Designing a nanobody against phosphoribosylglycinamide formyltransferase

The surface this nanobody covers is mostly helical, with nonpolar side chains lying among charged ones, many of them acidic. It belongs to a phosphoribosylglycinamide formyltransferase from Sphingomonadales, and the sequence may be just one domain of that protein. All structures here are models, and every effect on binding comes from computation rather than experiment.

Target sequence: MLAQTPVAIVPGDTAESLARRVQFAEHQLYPATLAAFVTRERSPDYLRGRVRELAMALPEADEVVSHGMPCFGIVKGKKFAYFTEDHHGDGKIALLVKISGADEQAALIEMDADRYYRPAYFGDGWVGIRLDLGDTDWDAIGEWLRKSWLAVAPKKLAGLMAVAEDF

Starting nanobody: QVQLQESGGGLVQPGGSLRLSCAASGSIFSNNRMGWYRQTPGNQRELVATISSGGRTNYADSLKGRFTISRENAENTVYLQMNSLKPEDTAIYYCKYLDISRGVSLYIYWGQGTQVTVSS

In silico complex, binder last:
């Protein structure tokens, strides 16, 4: 059984613009489909994919999945990021990245306590960044990943990144 | 470089009011948080109130209702209205500015402080 939705005809319509509007209206007839479409940007699979894309673009990045948690590190090197879901029962979908220490952690939380937090079982050298608020700035996430990668990268490798990005 | 200029401190009787001001100048990033901390001798600075450039406020629980923070973004100035002042509010009040700019670089600046004294 297909339900129907009214479709407006507006000045300037072409066959293509009306067809696209009809197609969009048909999607509105399936509320469960619309809800999934609207909330896709908050789904764990989507968020994980976006983080993976950005993290794996960094030089010599490697992914290890442990207990369903993607961990990103430099090949034969240190970890620079974690993607977490409901980490120790916290109900969050988040990116964990390296920071300089307790003062930076406290300042980030002060700046925006809805977004930044202290992740369980990680020390003062990490911060959690929520990805499940519906307004993730993916350019900023890329910068967080790059900054974290630089914090753990060997000097030789970090030098190659600086040349590739600045010149 | 951000410079912070505090004003409005002084001596006031219990029950009185004061309004602190802090003007920020220099390399101001539009998305920032400013506010006030206070310190008594021998103790760590404690939160009084902060306000984001978008107007979201945060208050120390014990001061909610007596102190009100506000800001004027055009002048990058924050105000702390302190009412019903008590002797225990006596402290040096420091302005703080912080932002995350140029991607994710964190910048933190403190003012020199202004003395508030509540005494008969």
């Amino acid at each position: 059984m297909l339900a129907q939705t009214p479709v407006a005809i507006v000045p300037g319509d072409t066959a293509e613009s009306l067809a696209r509007r009809v197609q969009f209206a048909e999607h509105q007839l399936y509320p469960a489909t619309l809800a999934a479409f609207v909330t896709r940007e908050r789904s764990p699979d989507y968020l994980r994919g976006r983080v993976r894309e950005l993290a794996m673009a960094l030089p010599e990045a490697d992914e290890v999945v442990s207990h369903g948690m993607p961990c990103f590190g430099i090949v034969k090197g240190k970890k620079f990021a974690y993607f977490t879901e409901d980490h120790h029962g916290d109900g969050k979908i988040a990116l964990l990245v390296k920071i300089s220490g307790a003062d930076e952690q406290a300042a980030l939380i002060e700046m925006d306590a809805d977004r930044y937090y202290r992740p369980a079982y990680f020390g003062d050298g990490w911060v959690g960044i929520r990805l499940d608020l519906g307004d993730t700035d993916w350019d900023a996430i890329g910068e967080w990943l790059r900054k974290s990668w630089l914090a753990v990268a060997p000097k030789k490798l970090a030098g190659l990144m600086a040349v590739a990005e600045d010149f | 470089q951000v410079q912070l200029q505090e004003s409005g401190g002084g001596l006031v009787q219990p029950g009185g009011s004061l309004r602190l001001s802090c003007a920020a100048s220099g390399s101001i990033f539009s998305n920032n948080r400013m506010g006030w901390y206070r310190q008594t001798p021998g103790n760590q600075r404690e939160l009084v109130a902060t306000i984001s450039s978008g107007g979201r406020t945060n208050y120390a629980d014990s001061l909610k209702g007596r102190f009100t923070i506000s800001r004027e973004n055009a002048e990058n100035t924050v105000y702390l209205q302190m009412n019903s002042l008590k002797p225990e509010d006596t402290a040096i009040y420091y302005c703080k500015y912080l932002d995350i700019s140029r991607g994710v670089s964190l910048y933190i600046y403190w003012g020199q402080g202004t003395q508030v004294t509540v005494s008969s």

Residues are numbered sequentially along each chain, without an antibody numbering scheme. The site includes a helical stretch of the target from E104 to M111, loop residues D114 and Y116, and another helical stretch from A140 to K147. At the start, the binder's R33 in CDR1 hydrogen-bonds to the backbone of target E110 and M111, and its framework Y37 to E110. CDR2 reaches target D114, while CDR3 spans both helical stretches. Each round alters the current lead, the best design so far, and is judged against it.

Round 1 makes the substitution R56→W in CDR2, where the binder's arginine forms a salt bridge with target D114. What happens when an aromatic ring takes the place of that charge?

Result: Predicted binding is reduced, and the starting design remains the lead. W56 makes no lasting contact with the target, so the salt bridge appears to be lost with nothing in return.

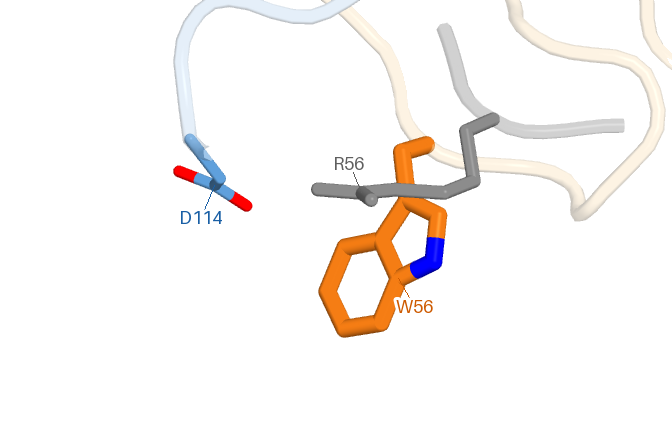
R56→W beside target D114, with the old side chain in gray, the new one in orange and the target in blue. Throughout, dashed lines are the polar contacts of just the one model drawn; some don't hold up in repeat predictions, and the text doesn't count them.

Round 2 tries L98→W in CDR3. The leucine rests against target E110 and M111. How does this spot respond to a much larger nonpolar side chain?

Result: The substitution is expected to reduce affinity sharply and is dropped. W98 still touches both residues and adds a hydrogen bond to the backbone of target A107, while the binder's K96 loses its packing against E110. The contacts alone do not explain so large a loss, though a rigid, bulky ring may be hard to accommodate here.

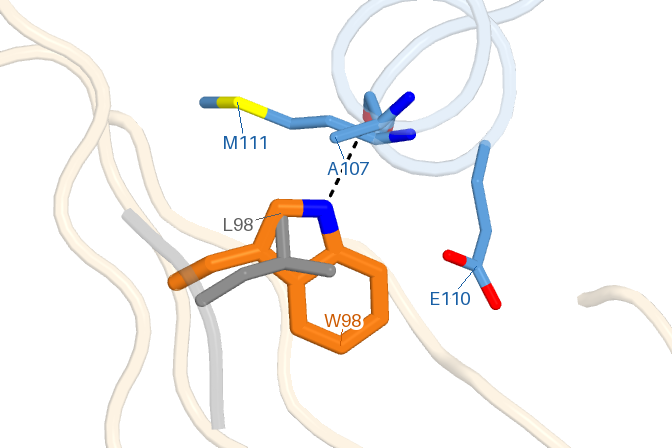
L98→W with target A107, E110 and M111.

Round 3 brings L106→S to CDR3, where the leucine lies against target E104 and A107. Can a small polar residue do the same job?

Result: Predicted binding is greatly reduced, so L106 stays. The variant cannot be placed on the target with confidence, leaving no new contacts to read. Serine probably offers too little nonpolar surface to cover the helix around A107.

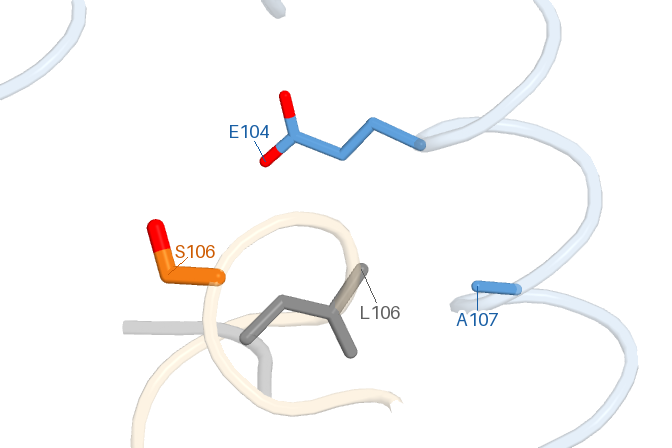
L106→S near target E104 and A107, with the variant laid onto the earlier design's pose.

Round 4 tests L98→M, again replacing the binder leucine that meets target E110 and M111. What does a longer, unbranched side chain do here?

Result: Predicted binding is improved, and this variant becomes the current lead. M98 keeps both contacts and also reaches target A107, although the binder's K96 no longer packs against E110, nor its L106 against E104. Methionine's flexibility may let it follow the helix surface more closely than leucine or tryptophan can.

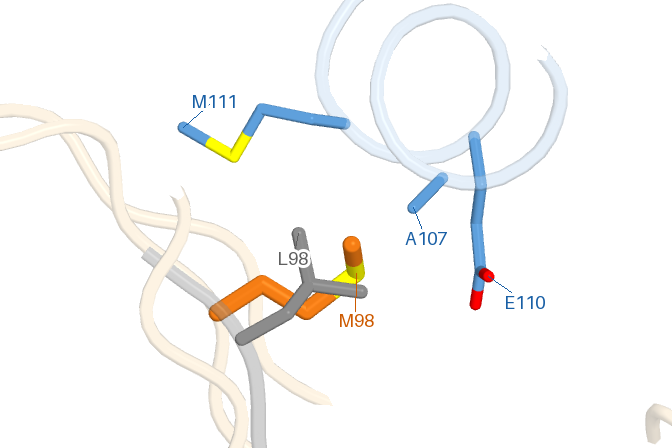
L98→M with target A107, E110 and M111.

Round 5 combines R56→N/M98→N. The binder's arginine pairs with target D114, and its methionine covers A107, E110 and M111. How does the interface fare with a short, neutral amide at each position?

Result: Expected affinity falls steeply, no reliable placement emerges, and the pair is discarded. Losing a charge pair and a nonpolar contact could both contribute, but their shares cannot be separated.

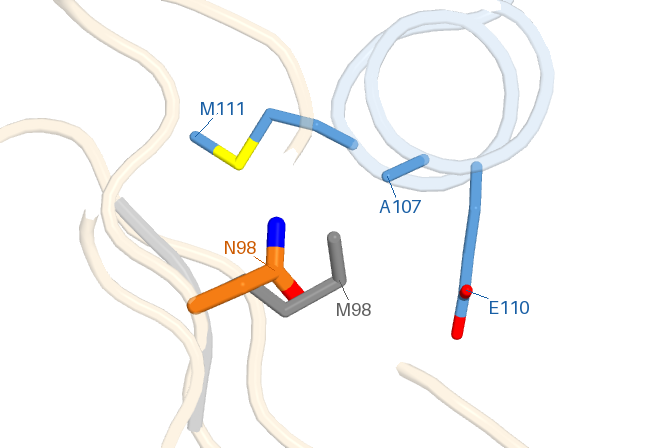
M98→N near target A107, E110 and M111, with the variant laid onto the earlier design's pose.

Round 6 introduces N31→D in CDR1, where the asparagine only grazes target M111. Does a negative charge matter at this position?

Result: Predicted binding is essentially unchanged, and the lead keeps N31. The aspartate is just as marginal a neighbor of M111, which probably explains the tolerance. Elsewhere, the binder's R56 gains a salt bridge with target D112, to no evident benefit.

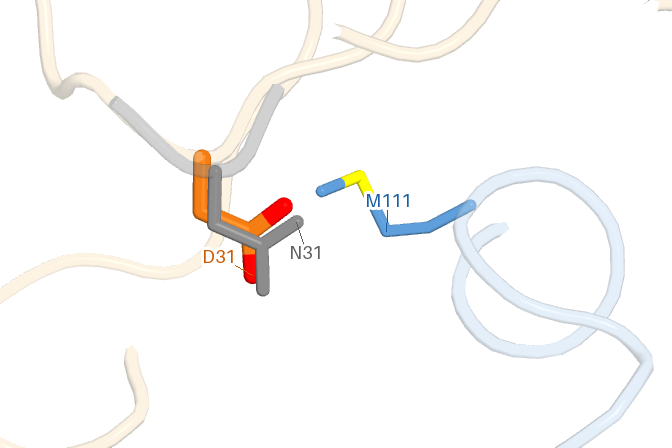
N31→D beside target M111.

Round 7 makes K96→D in CDR3. The lysine forms a salt bridge with target E110. What follows from reversing its charge?

Result: Predicted binding is severely reduced, and K96 is retained. The model finds no dependable arrangement of the complex. A likely reason is that aspartate removes the attraction to E110 and puts a like charge near it.

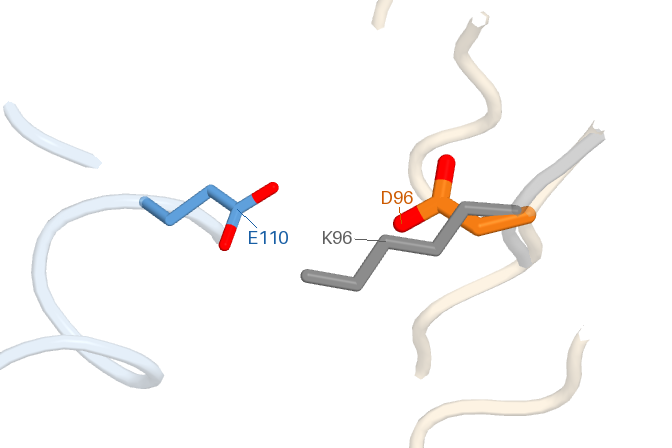
K96→D near target E110, with the variant laid onto the earlier design's pose.

Round 8 pairs N32→S/V104→A. The binder's N32 in CDR1 hardly reaches target M111, while its V104 in CDR3 nestles among A140, E143, W144 and K147. What is the effect of shrinking both?

Result: Together the substitutions are expected to reduce affinity, and neither is kept. S32 remains peripheral. A104 touches target E143 and W144 and has a backbone hydrogen bond to K147, but lacks valine's packing against A140 and K147. That thinner coverage is a plausible cause, although the round does not isolate it.

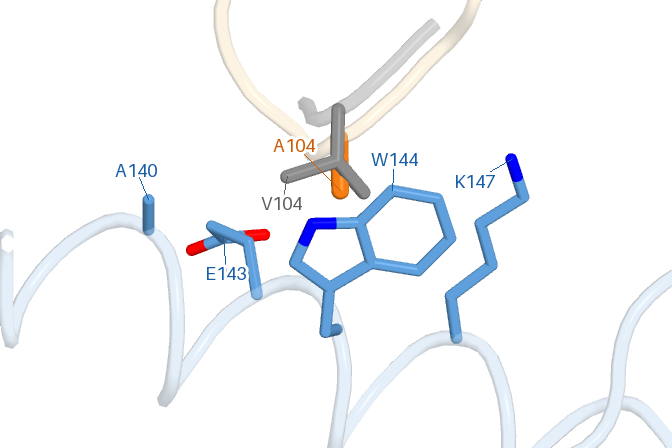
V104→A with target A140, E143, W144 and K147.

Round 9 tries G103→R in CDR3, where the glycine makes only glancing contact with target E143 and K147. How does a long, positive side chain fare there?

Result: This substitution is expected to enhance affinity and joins M98 in the current lead. R103 forms salt bridges with target E143 and E165, though it also sits near the like charge of R146. The bridges may help, but replacing glycine also restricts the loop's backbone, and this comparison cannot tell those effects apart.

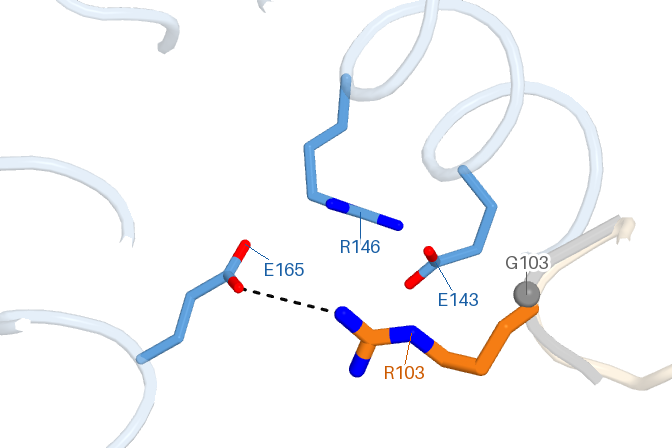
G103→R with target E143, R146 and E165.

Round 10 makes L106→I/I108→V in CDR3. The binder's L106 now rests on target A107, which its I108 merely brushes. Does the interface distinguish between such similar nonpolar residues?

Result: Predicted binding is about the same, so the lead stands. I106 touches target A107, L108 and M111, while V108 has no persistent contact. Isoleucine seems to supply the nonpolar bulk that serine lacked, though a gain at one position could mask a loss at the other.

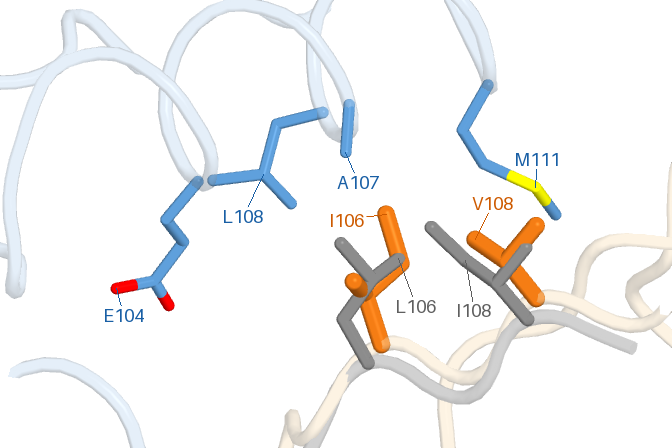
L106→I/I108→V with target E104, A107, L108 and M111.

Round 11 tests V104→Y. The binder's valine sits against target A140, E143, W144 and K147, with a backbone hydrogen bond to K147. What does a large aromatic residue make of this spot?

Result: A large drop in affinity is predicted, and V104 stays. Y104 keeps the hydrogen bond but lies against target D139, A140 and E143, giving up the packing with W144 and K147. The binder's R103 also loses its salt bridge to E165. The ring seems too big for the space that valine occupies.

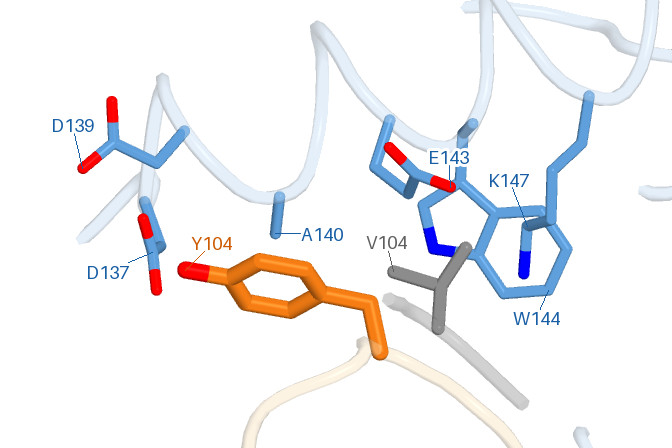
V104→Y with target D137, D139, A140, E143, W144 and K147.

Round 12 combines D99→A/I100→L in CDR3. The aspartate only skims target M111, whereas the isoleucine contacts L108, M111 and Y116. What comes of removing a charge and moving a side chain's branch point?

Result: Predicted binding is improved, and both substitutions enter the current lead. A99 stays at the margin. L100 keeps target L108 and trades M111 and Y116 for W144, thereby touching both helical stretches. That fit may help, as may shedding a negative charge near an acidic surface, but neither substitution can be credited alone.

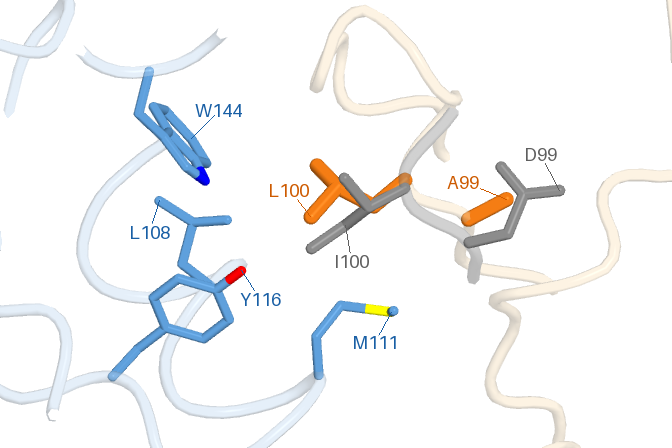
D99→A/I100→L with target L108, M111, Y116 and W144.

Round 13 places N32→Y in CDR1, where the asparagine has only slight contact with target M111. Does a larger side chain make a difference?

Result: Expected affinity hardly moves, and N32 is kept. Y32 engages M111 no more than asparagine does, suggesting that this position lies outside the working interface.

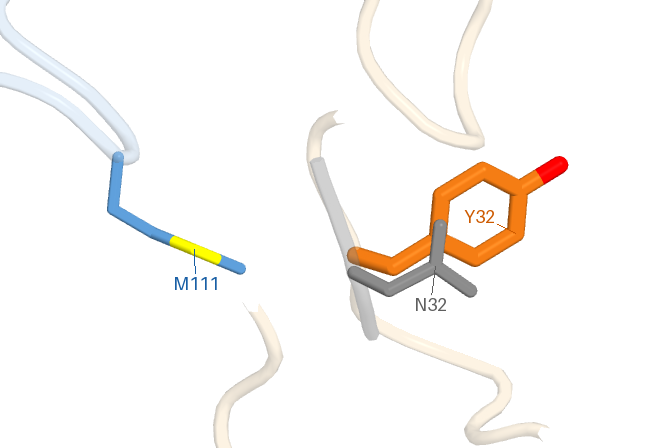
N32→Y beside target M111.

Round 14 makes L100→V, replacing the binder leucine that lies against target L108 and W144. How does a side chain one carbon shorter compare?

Result: Predicted binding is reduced, so the lead retains L100. V100 loses both contacts and touches target M111 instead. It is probably too short to span L108 and W144.

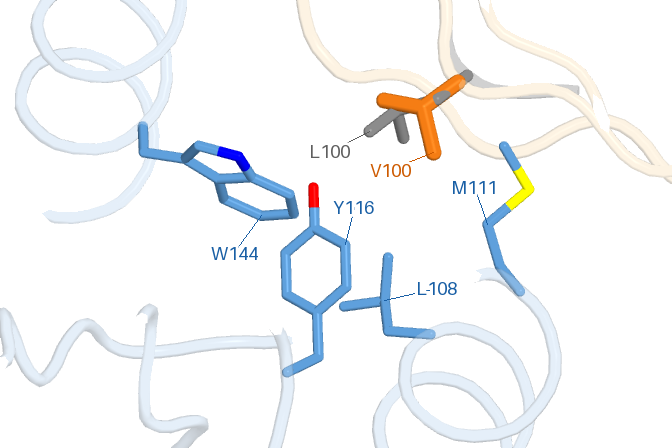
L100→V with target L108, M111, Y116 and W144.

Round 15 tries R103→S. The binder's arginine lies along target E143, forms salt bridges with E143 and E165, and sits close to R146. What happens with a small, neutral residue instead?

Result: Predicted binding is effectively unchanged, and R103 remains. S103 only skirts target E143, R146 and K147, while the binder's R56 gains packing against D114. The salt bridges thus appear dispensable, perhaps because exposure to water and repulsion from R146 offset their value.

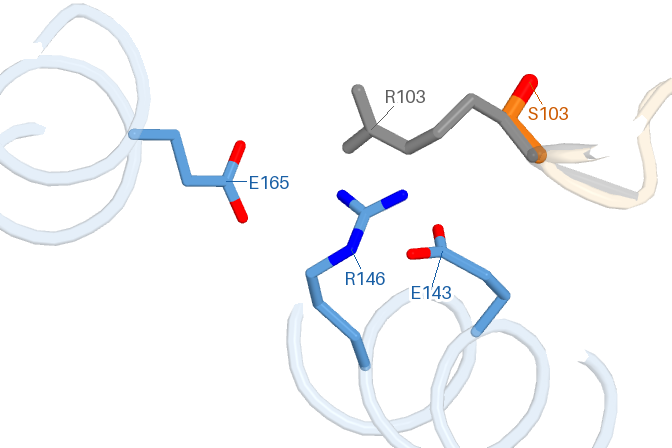
R103→S with target E143, R146 and E165.

Round 16 tests R103→M, replacing the same arginine between target E143, E165 and R146. What does length without charge offer?

Result: No appreciable change in affinity is expected, and the lead stays as it is. M103 rests against E143 and forms no salt bridges. Since arginine, serine and methionine fare alike, the gain in round 9 may owe more to replacing glycine than to adding charge.

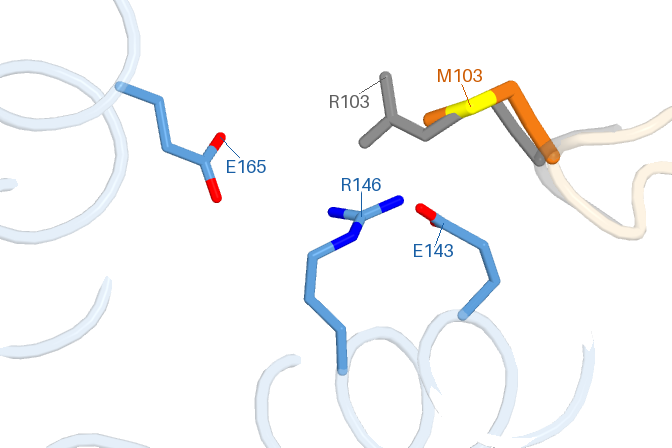
R103→M with target E143, R146 and E165.

The best design overall is the lead from round 12, carrying L98→M/D99→A/I100→L/G103→R, all in CDR3. Its predicted binding is greatly improved over the start, and its interface is modelled with confidence.

Final nanobody: QVQLQESGGGLVQPGGSLRLSCAASGSIFSNNRMGWYRQTPGNQRELVATISSGGRTNYADSLKGRFTISRENAENTVYLQMNSLKPEDTAIYYCKYMALSRRVSLYIYWGQGTQVTVSS

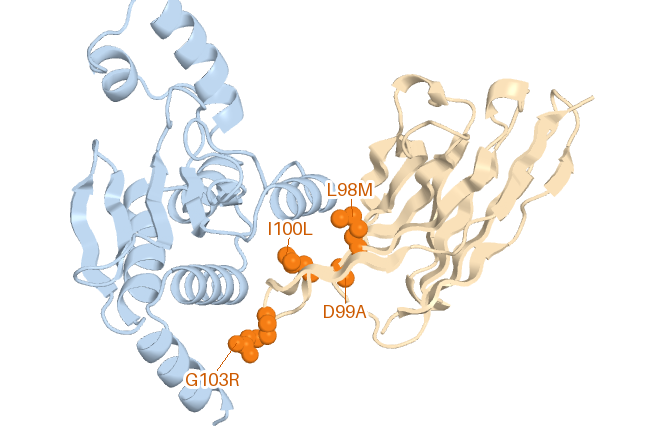
The final complex, with the target in pale blue, the binder in pale orange and side chains that differ from the start as orange spheres.

The predictions favor a binder whose CDR3 lays well-sized nonpolar side chains across both helical stretches. That means flexible methionine at 98 over target A107, E110 and M111, leucine at 100 reaching L108 and W144, compact valine at 104 against W144 and its neighbors, and leucine or perhaps isoleucine at 106 over A107. They also favor the binder's K96 opposite target E110, a residue that R33 and Y37 engage too, though neither was varied. Arginine fares better than tryptophan at binder position 56, even though its salt bridge is not a steady feature of the final model. Position 103 accepts varied side chains in place of glycine, and 31 and 32 appear to matter little. The predictions disfavor a negative charge at 96, large aromatic rings at 98 or 104, and shorter side chains such as valine at 100 or serine at 106.